Tuning an antibody against a Colletotrichum LysM protein

The target is a LysM domain-containing protein from the fungus Colletotrichum, possibly just one domain of it. The site of interest spans two short helical stretches and the loops beside them.

Target sequence: MAPPSSHHEQNRPLPRHPPPDMTTTTAAGAGATPSPIQDGMVANCVAFYLVRSGDGCWAISDAKGIALDDFYGWNPAVKTDCTGLQANVYVCVGVAFSK

Starting antibody Fv: VH: QVQLVQSGAEVKKPGASVKVSCKASGYTFTSYWMHWVRQAPGQGLEWMGNIYFGTGYTNYAEKFKNRVTMTRDTSISTAYMELSRLRSDDTAVYYCARFRKGSPDIYWGQGTLVTVSS VL: DIVMTQSPLSLPVTPGEPASISCRSSQNFVNSDGINALEWYLQKPGQSPQLLIYKVSNRASGVPDRFSGSGSGTDFTLKISRVEAEDVGVYYCFQHLRTPATFGQGTKVEIK

Co-folded model of the target and the binder:
Amino acid sequence: MAPPSSHHEQNRPLPRHPPPDMTTTTAAGAGATPSPIQDGMVANCVAFYLVRSGDGCWAISDAKGIALDDFYGWNPAVKTDCTGLQANVYVCVGVAFSK
Amino acid sequence: QVQLVQSGAEVKKPGASVKVSCKASGYTFTSYWMHWVRQAPGQGLEWMGNIYFGTGYTNYAEKFKNRVTMTRDTSISTAYMELSRLRSDDTAVYYCARFRKGSPDIYWGQGTLVTVSS
Amino acid sequence: DIVMTQSPLSLPVTPGEPASISCRSSQNFVNSDGINALEWYLQKPGQSPQLLIYKVSNRASGVPDRFSGSGSGTDFTLKISRVEAEDVGVYYCFQHLRTPATFGQGTKVEIK
Repeated sequence: MAPPSSHHEQNRPLPRHPPPDMTTTTAAGAGATPSPIQDGMVANCVAFYLVRSGDGCWAISDAKGIALDDFYGWNPAVKTDCTGLQANVYVCVGVAFSK
Repeated sequence: QVQLVQSGAEVKKPGASVKVSCKASGYTFTSYWMHWVRQAPGQGLEWMGNIYFGTGYTNYAEKFKNRVTMTRDTSISTAYMELSRLRSDDTAVYYCARFRKGSPDIYWGQGTLVTVSS
Repeated sequence: DIVMTQSPLSLPVTPGEPASISCRSSQNFVNSDGINALEWYLQKPGQSPQLLIYKVSNRASGVPDRFSGSGSGTDFTLKISRVEAEDVGVYYCFQHLRTPATFGQGTKVEIK
């Protein structure tokens, strides 16, 4: 949450302050999924984030330390332009690997 | 070091289908979006679609939506692009590419020439 | 769809002189988050495209500092401060933040 030490990136607005609490909800036991979620979320999701009003897909991904491309792959209903992100709905922010 | 290695050149007649493969090799493995881009002779680059390797979820450019199928086989780290009902203007080099938004972690295959002629 | 329009489409340059390539998008393709994943590629004759610039202005590893990118909103520029013989090829701008991903038409840079 540092002040903009990134002045050399003047081609975009300064980042908004990240939300102070980006609580991740983990599944209780194998396969438990909180509700509500959007259709098409990956079945092997093990970490969930309840979207808050004003959240963005880059901001969520950056705060969770995940690649934005993975976020979109895990949450196809969000769309790759983030127009499908819904407040008060869970998104996947971490997966278990299974083959 | 990641490499994307594509299948060899193909010659097809109008009306046929072609299936190009793209295998990731070298040290790697995570799920990612694989993109397909083509380039007709003397022309620019044209995005065709992508597939998320982890789930098989696809997005297709509208121009190709009714003729293209993208698939993958996770057990051999290989993506496929199949284009049906070929026409002479489908003659092009077809590339697979791994893009990441906002990152220099980007790889291109060597390209596969598909020639469609009667 | 986001249309990426490059200018010029052909750019003959004397070695050692600067070159500048414009890329304009039909609309701002950055949504709610502020990340701008505008990229520039060079395709040398007979080769696959190679990344030069990512996030508008960041040089990829190994790209000489004579290459620079700038821009915001819908207007973006690639500059080569002193063109060298190895810089010939076709330059593309590219966005892949919005689906479908789209390339500019390409700018052919050649030594005159």

Numbering runs sequentially along each chain. Binder residues carry the label VH or VL, and unlabelled residues are the target's. Every effect reported here rests on a prediction, with structures and outcomes alike computed rather than measured. Each trial mutates the best design so far, the incumbent, and is compared with it.

The first trial puts phenylalanine in place of both VH Trp33 and VH Tyr52, and tryptophan in place of VH Lys101. The starting design has no reliable pose, so their contacts are unknown. The variant is predicted to stick to the target less well than the start, which remains the incumbent. It too lacks a dependable pose, leaving the decline unexplained.

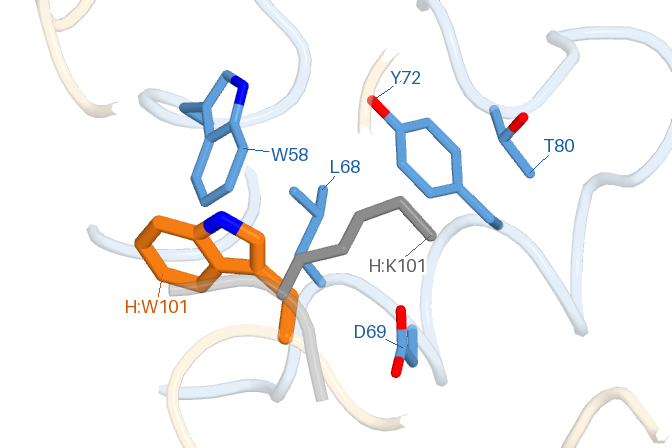
Tryptophan in place of VH Lys101 near Leu68, Asp69 and Tyr72, with the old side chain gray, the new one orange and target residues blue. Each close-up shows one of several predicted models, with close polar atoms joined by dashes; the text follows the consensus of the predictions, so the two can differ.

Next come glutamate in place of VL Asp33 and leucine in place of VL Thr99, again with no known contacts. With these in place, predicted binding is stronger, and the variant becomes the incumbent. A defined pose appears: VL Glu33, in CDR-L1, lies against Gly56, Cys57 and Trp58 and hydrogen-bonds to the backbone of the last two, while VL Leu99, in CDR-L3, meets Thr80. Glutamate's extra carbon may let it reach backbone NH groups at the start of a helix, though either mutation could be responsible.

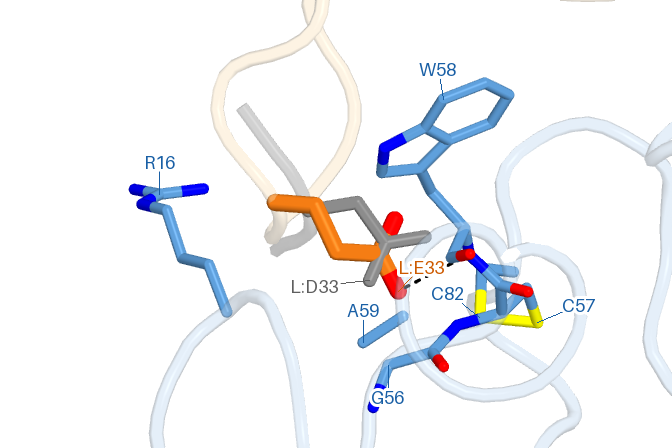
Glutamate in place of VL Asp33, with Gly56, Cys57, Trp58 and Ala59.

The third trial has tyrosine in place of VL Ile35, which rests on Trp58, and asparagine in place of VL Leu97, which grazes Thr80 and Asp81. The computed verdict is greatly reduced binding. The pose becomes uncertain. An aromatic ring may be too bulky beside Trp58, but the two effects cannot be separated.

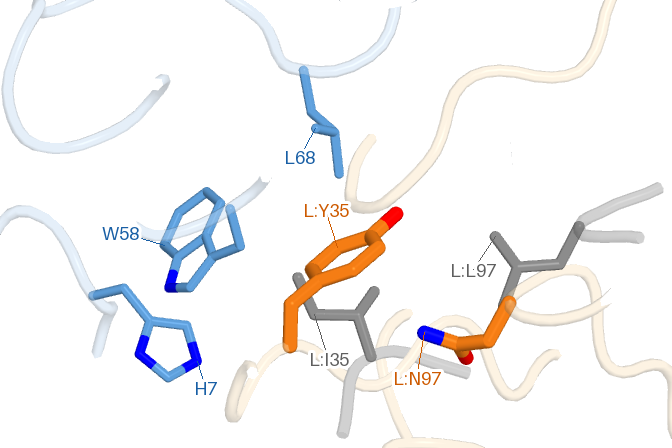
Tyrosine in place of VL Ile35 and asparagine in place of VL Leu97, with His7, Trp58 and Leu68.

Aspartate in place of VL Asn31, which brushes Asp81, is paired with tyrosine in place of VL Asn36, which has no consistent contact. Introducing them sharply decreases predicted affinity, and no clear pose survives. Repulsion between the new carboxylate and Asp81 is one plausible cause.

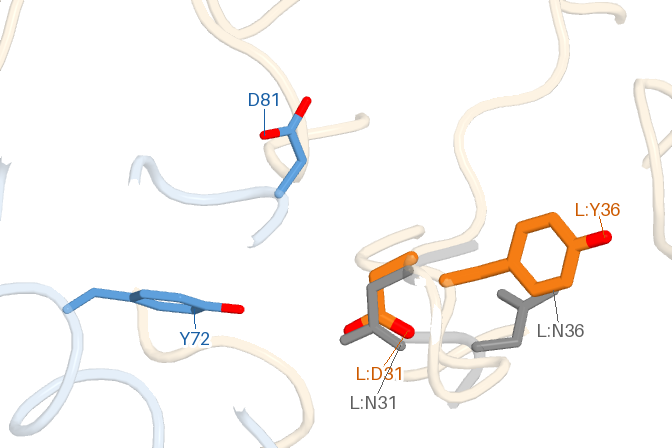
Aspartate in place of VL Asn31 and tyrosine in place of VL Asn36, with Tyr72 and Asp81.

The fifth trial puts isoleucine in place of VH Tyr57, which leans on Pro76 from CDR-H2, and methionine in place of VL Glu33, the partner of the Cys57 and Trp58 backbone. This binder is predicted to stick far less well than the incumbent, and cannot be placed reliably. Methionine has length but no carboxylate, and isoleucine offers proline no flat ring, so both may cost something.

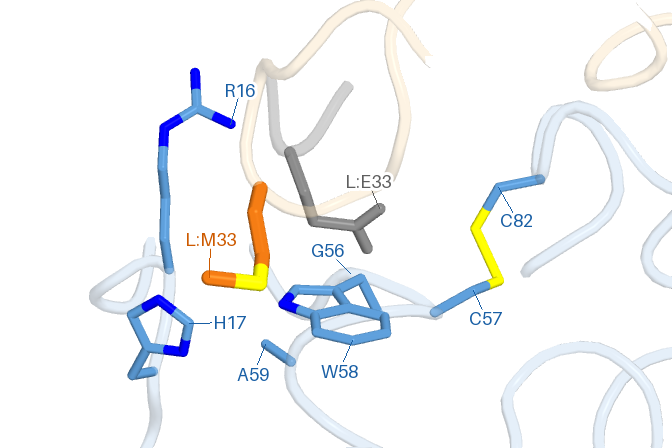
Methionine in place of VL Glu33, laid onto the earlier pose beside Cys57 and Trp58.

Valine in place of VH Lys101 comes with tyrosine in place of VL Ser32. The lysine, in CDR-H3, lies along Leu68 and Tyr72 and holds Asp69 by a salt bridge and a backbone hydrogen bond; the serine has no lasting contact. With both mutations in place, modelled binding is much weaker and the pose is lost. Valine may be too short to cover Leu68 and Tyr72.

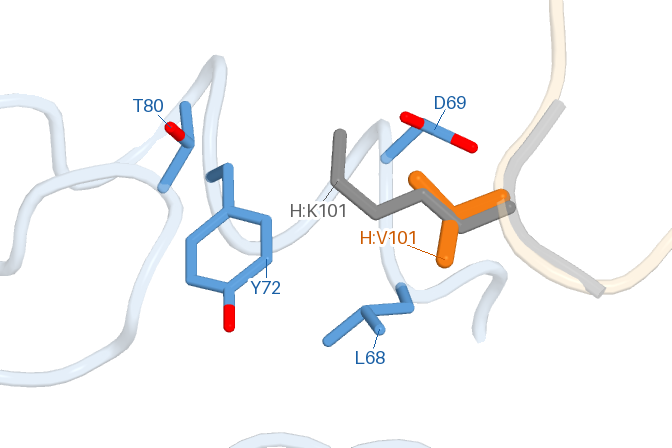
Valine in place of VH Lys101, laid onto the earlier pose with Leu68, Asp69 and Tyr72.

The seventh trial has tryptophan in place of VH Phe29, which skims the target's Phe97, and isoleucine in place of VL Leu99, which sits against Thr80. The predicted verdict is reduced binding. The pose moves, the tryptophan finds no regular partner, and the isoleucine only grazes Thr80. These looser contacts may account for the decline.

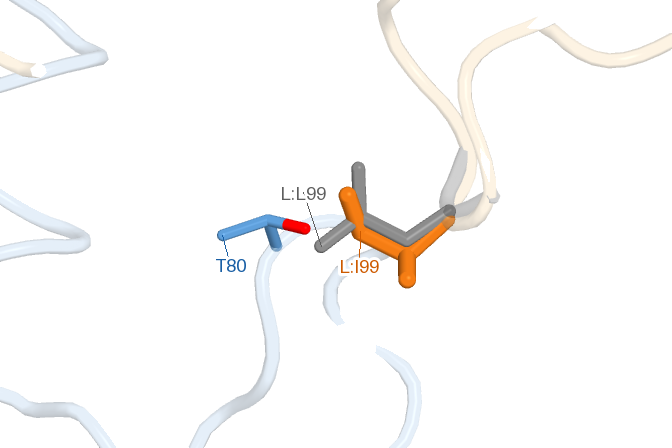
Isoleucine in place of VL Leu99 near Thr80, with the old binder laid onto the new pose.

Now tryptophan goes in place of VH Tyr52, and aspartate in place of VL Glu33. The tyrosine hydrogen-bonds to Asp70 and Trp74 and lies over Gly73 and Trp74, while the glutamate holds the Cys57 and Trp58 backbone. Introducing the pair greatly decreases computed affinity, leaving no trustworthy pose. Tryptophan lacks the hydroxyl and aspartate has less reach, so two sets of hydrogen bonds may fail together.

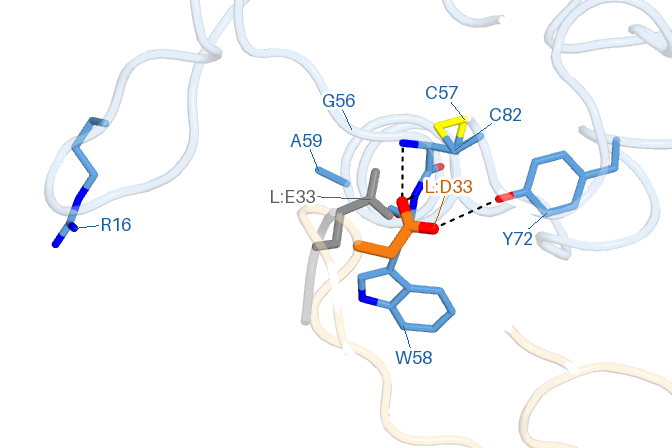
Aspartate in place of VL Glu33, with Gly56, Cys57, Trp58 and Ala59.

The ninth trial puts leucine in place of VH Phe29, tryptophan in place of VL Ile35 and lysine in place of VL Leu97. The old residues respectively skim Phe97, rest on Trp58, and brush Thr80 and Asp81. The variant is expected to stick far less well than the incumbent, and its placement is uncertain. As with tyrosine earlier, a large ring at VL 35 may crowd Trp58, although neither trial isolates it.

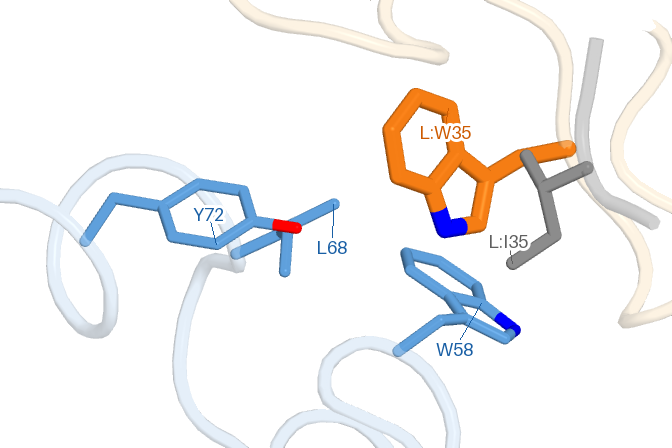
Tryptophan in place of VL Ile35, laid onto the earlier pose with Trp58, Leu68 and Tyr72.

Next are histidine in place of VH Tyr52, leucine in place of VH Arg100 and arginine in place of VH Lys101. The tyrosine bonds to Asp70 and Trp74, the original arginine lightly touches Ala67 and Asp69, and the lysine pairs with Asp69. With these in place, predicted binding is much weaker, with no settled pose. Keeping a positive charge at VH 101 is apparently not enough to offset the other changes or the altered shape.

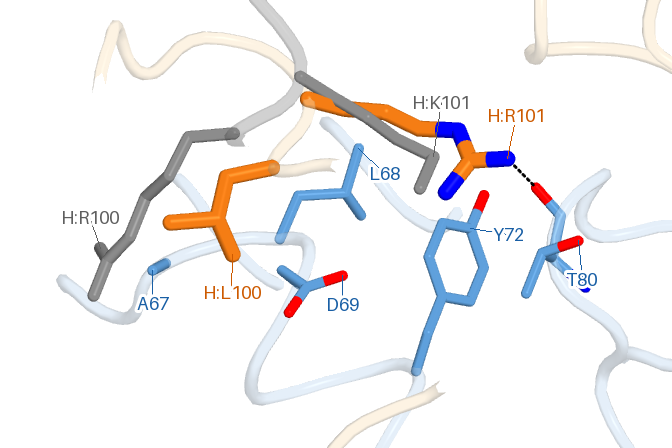
Arginine in place of VH Lys101 and leucine in place of VH Arg100, with Ala67, Leu68, Asp69 and Tyr72.

The eleventh trial has valine in place of VL Asn31, at the edge of Asp81, and glycine in place of VL Leu99, against Thr80. The modelled verdict is greatly reduced binding, and the pose dissolves. Valine denies Asp81 a polar neighbour, while glycine removes a side chain and may loosen CDR-L3.

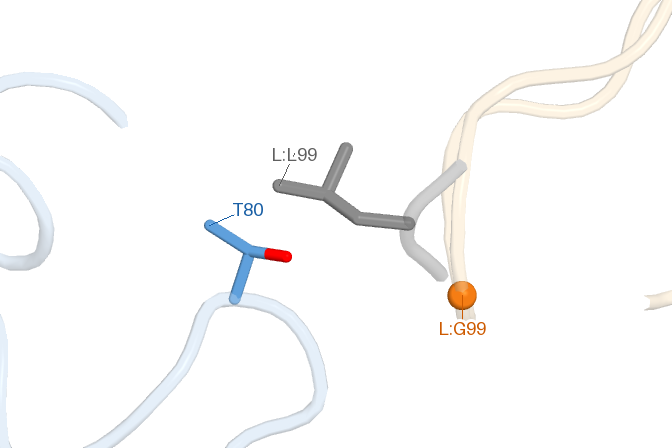
Glycine in place of VL Leu99, laid onto the earlier pose beside Thr80.

The twelfth trial puts phenylalanine in place of VH Lys101, leucine in place of VH Gly102 and tyrosine in place of VL Asn36. Only the lysine has steady contacts, with Leu68, Tyr72 and Asp69. Introducing the three greatly increases predicted affinity, and all pass into the new incumbent.

In a shifted pose, VH Phe101 touches Leu68, Asp69, Tyr72 and Thr80 and keeps the backbone hydrogen bond, while VH Arg100 takes over the salt bridge to Asp69. VH Leu102 grazes His7, Trp58 and Leu68, and VL Tyr36 makes no regular contact. The VL Leu97 backbone gains a bond to Thr80 as VL Leu99 loses its packing there. A likely reading is that the ring covers a nonpolar patch while its neighbour handles the charge, but the credit belongs to the set. Tryptophan at VH 101 and VL Tyr36 each appeared in rejected variants, so their companions may matter.

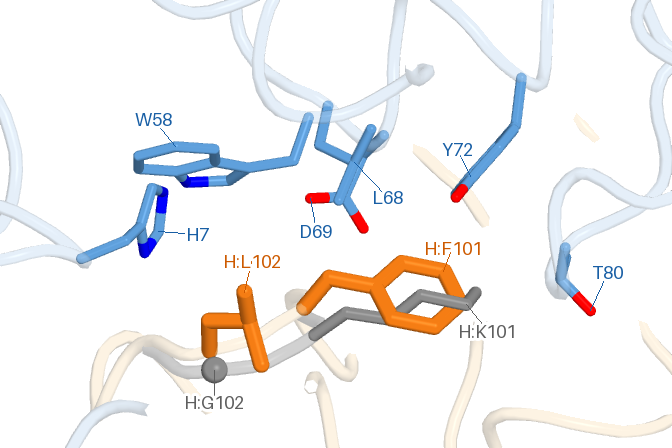
Phenylalanine in place of VH Lys101 and leucine in place of VH Gly102 near Trp58, Leu68, Asp69 and Tyr72, with the old binder laid onto the new pose.

Tyrosine in place of VH Thr55, which touches Val42, comes with lysine in place of VL Arg98, which forms a salt bridge with Asp81. This binder is predicted to stick far less well than the incumbent. The pose shifts, yet both new residues keep those partners and VH Leu102 settles onto Trp58. The contacts do not explain the loss.

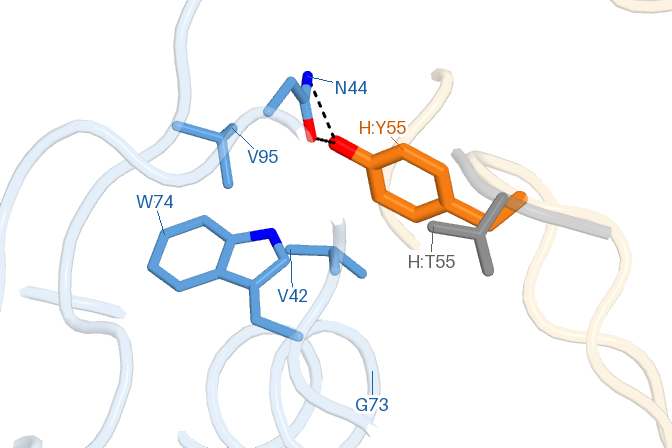
Tyrosine in place of VH Thr55, with Val42, Asn44, Gly73 and Trp74.

The fourteenth trial has lysine in place of VH Tyr52, the partner of Asp70, Gly73 and Trp74, and valine in place of VL Gly34, which has no stable contact. With these in place, computed binding is much weaker and the pose is undefined. Lysine could pair with Asp70 but has no ring to lay over Gly73, and valine may strain a turn that suits glycine.

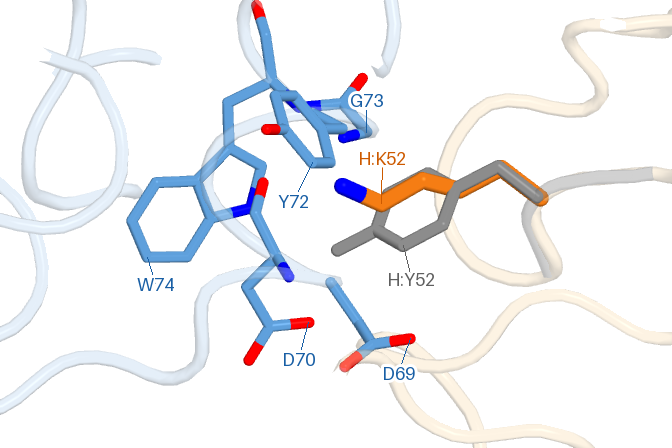
Lysine in place of VH Tyr52, laid onto the earlier pose with Asp70, Gly73 and Trp74.

Next come proline in place of VH Phe101, glycine in place of VH Leu102 and aspartate in place of VL Glu33. The first two old residues cover or brush the area around Leu68, and the glutamate now bonds to the backbone of Cys57, Trp58 and Ala59. The predicted verdict is greatly reduced binding, without a credible pose. Proline has no backbone NH to offer Asp69, glycine gives no packing, and aspartate may again fall short.

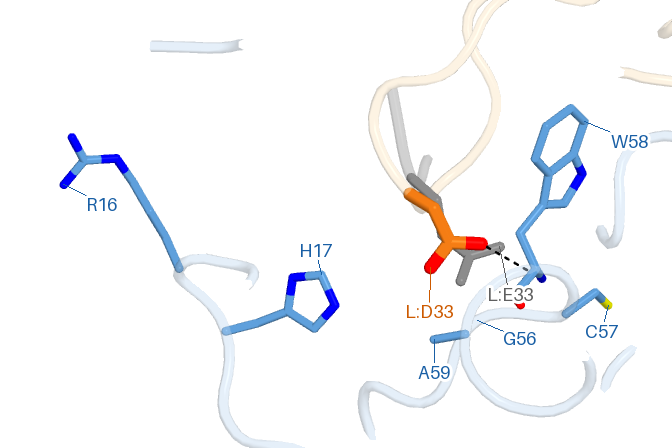
Aspartate in place of VL Glu33, with Gly56, Cys57, Trp58 and Ala59.

The sixteenth trial puts phenylalanine in place of both VH Trp33 and VH Tyr52. The tryptophan, in CDR-H1, bonds to the Asp69 backbone and lies against Asp69, Tyr72 and Gly73; the tyrosine bonds to Asp70 and Trp74. Introducing the pair decreases modelled affinity. In a shifted pose, VH Phe33 still meets Tyr72 and Gly73, VH Phe52 meets Gly73 and Trp74, and VH Leu102 packs more closely. The old hydrogen bonds are gone, however, suggesting that the indole NH, the hydroxyl or both add something a bare ring cannot.

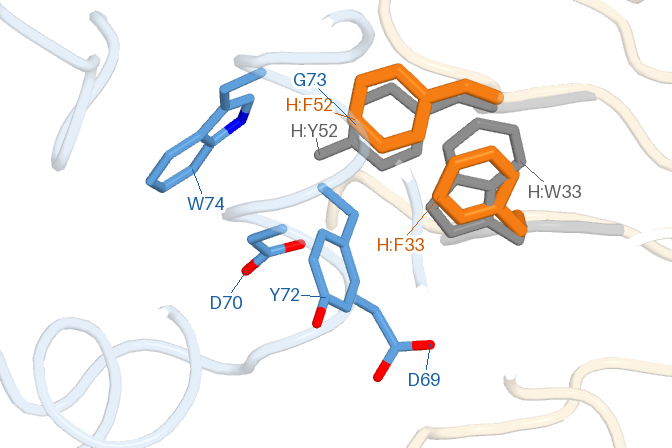
Phenylalanine in place of VH Tyr52 and VH Trp33, with Asp69, Asp70, Tyr72, Gly73 and Trp74.

Valine in place of VH Phe99, which just reaches Asp69, is paired with asparagine in place of VL Leu97, which touches Asp81 and bonds through its backbone to Thr80. This binder is predicted to stick better than the incumbent and replaces it. VH Val99 still only grazes Asp69. As the pose adjusts, VL Asn97 keeps the Thr80 bond, both it and VL Ser32 form backbone-to-backbone bonds with Asp81, and the serine meets Cys82. The smaller side chains may let the loops sit closer. The same asparagine was rejected in the third trial, with a different companion and incumbent.

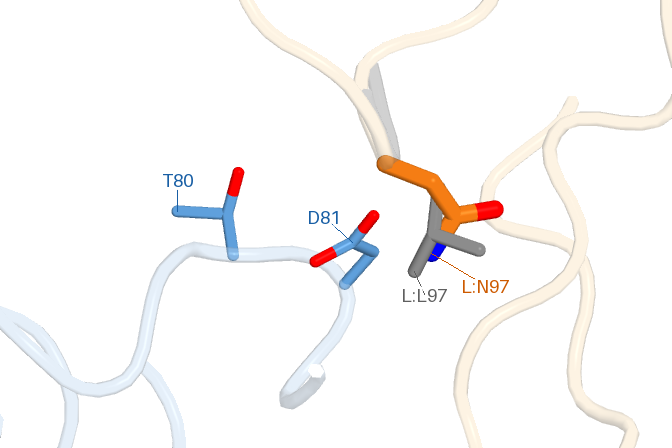
Asparagine in place of VL Leu97, with Thr80 and Asp81.

The eighteenth trial has valine in place of VH Phe101, asparagine in place of VL Lys55 and tyrosine in place of VL Arg98. The phenylalanine spans Leu68, Asp69, Tyr72 and Thr80, the CDR-L2 lysine has no steady partner, and the arginine pairs with Asp81. With these in place, predicted binding is much weaker. VH Val101 retains only Asp69, and VL Tyr98 touches Asp81 without a salt bridge. Both backbone-to-backbone bonds to Asp81 vanish. New contacts from VL Asn55 to Asn11 and VH Leu102 to Trp58 apparently cannot compensate.

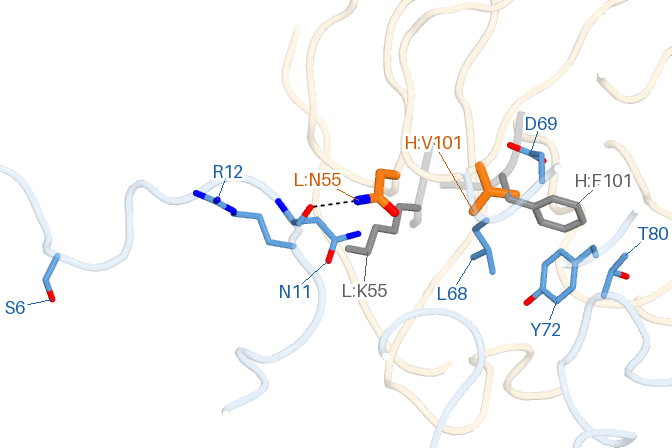
Valine in place of VH Phe101 and asparagine in place of VL Lys55, with Asn11, Leu68, Asp69 and Tyr72.

The best design is the one from the seventeenth trial, predicted to bind far better than the start through a confidently modelled interface. It carries VH Val99, VH Phe101 and VH Leu102, with VL Glu33, VL Tyr36, VL Asn97 and VL Leu99.

Final design: VH: QVQLVQSGAEVKKPGASVKVSCKASGYTFTSYWMHWVRQAPGQGLEWMGNIYFGTGYTNYAEKFKNRVTMTRDTSISTAYMELSRLRSDDTAVYYCARVRFLSPDIYWGQGTLVTVSS VL: DIVMTQSPLSLPVTPGEPASISCRSSQNFVNSEGIYALEWYLQKPGQSPQLLIYKVSNRASGVPDRFSGSGSGTDFTLKISRVEAEDVGVYYCFQHNRLPATFGQGTKVEIK

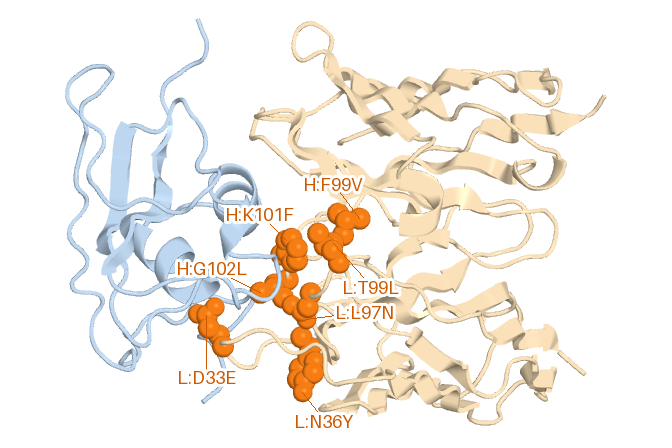
The whole final complex, with the target pale blue, the binder pale orange and side chains that differ from the start as orange spheres.

Since mutations always came in groups, the preferences at single positions are inferences. Along the helix from Leu68 to Trp74, the predictions favor aromatic side chains: phenylalanine at VH 101 over Leu68 and Tyr72, and tryptophan at VH 33 and tyrosine at VH 52, which also supply hydrogen bonds. They favor arginines at VH 100 and VL 98 opposite Asp69 and Asp81. Around Trp58, they favor glutamate at VL 33, long enough to reach the backbone, and a compact nonpolar isoleucine at VL 35. Small polar residues at VL 31, 32 and 97 suit the loop from Thr80 to Cys82, while VH Thr55 and VH Tyr57 cover Val42 and Pro76.

The predictions disfavor shortening or neutralizing VL Glu33, large rings at VL 35, small side chains at VH 101, an acid facing Asp81, and stripping the hydrogen-bonding groups from VH Trp33 and VH Tyr52.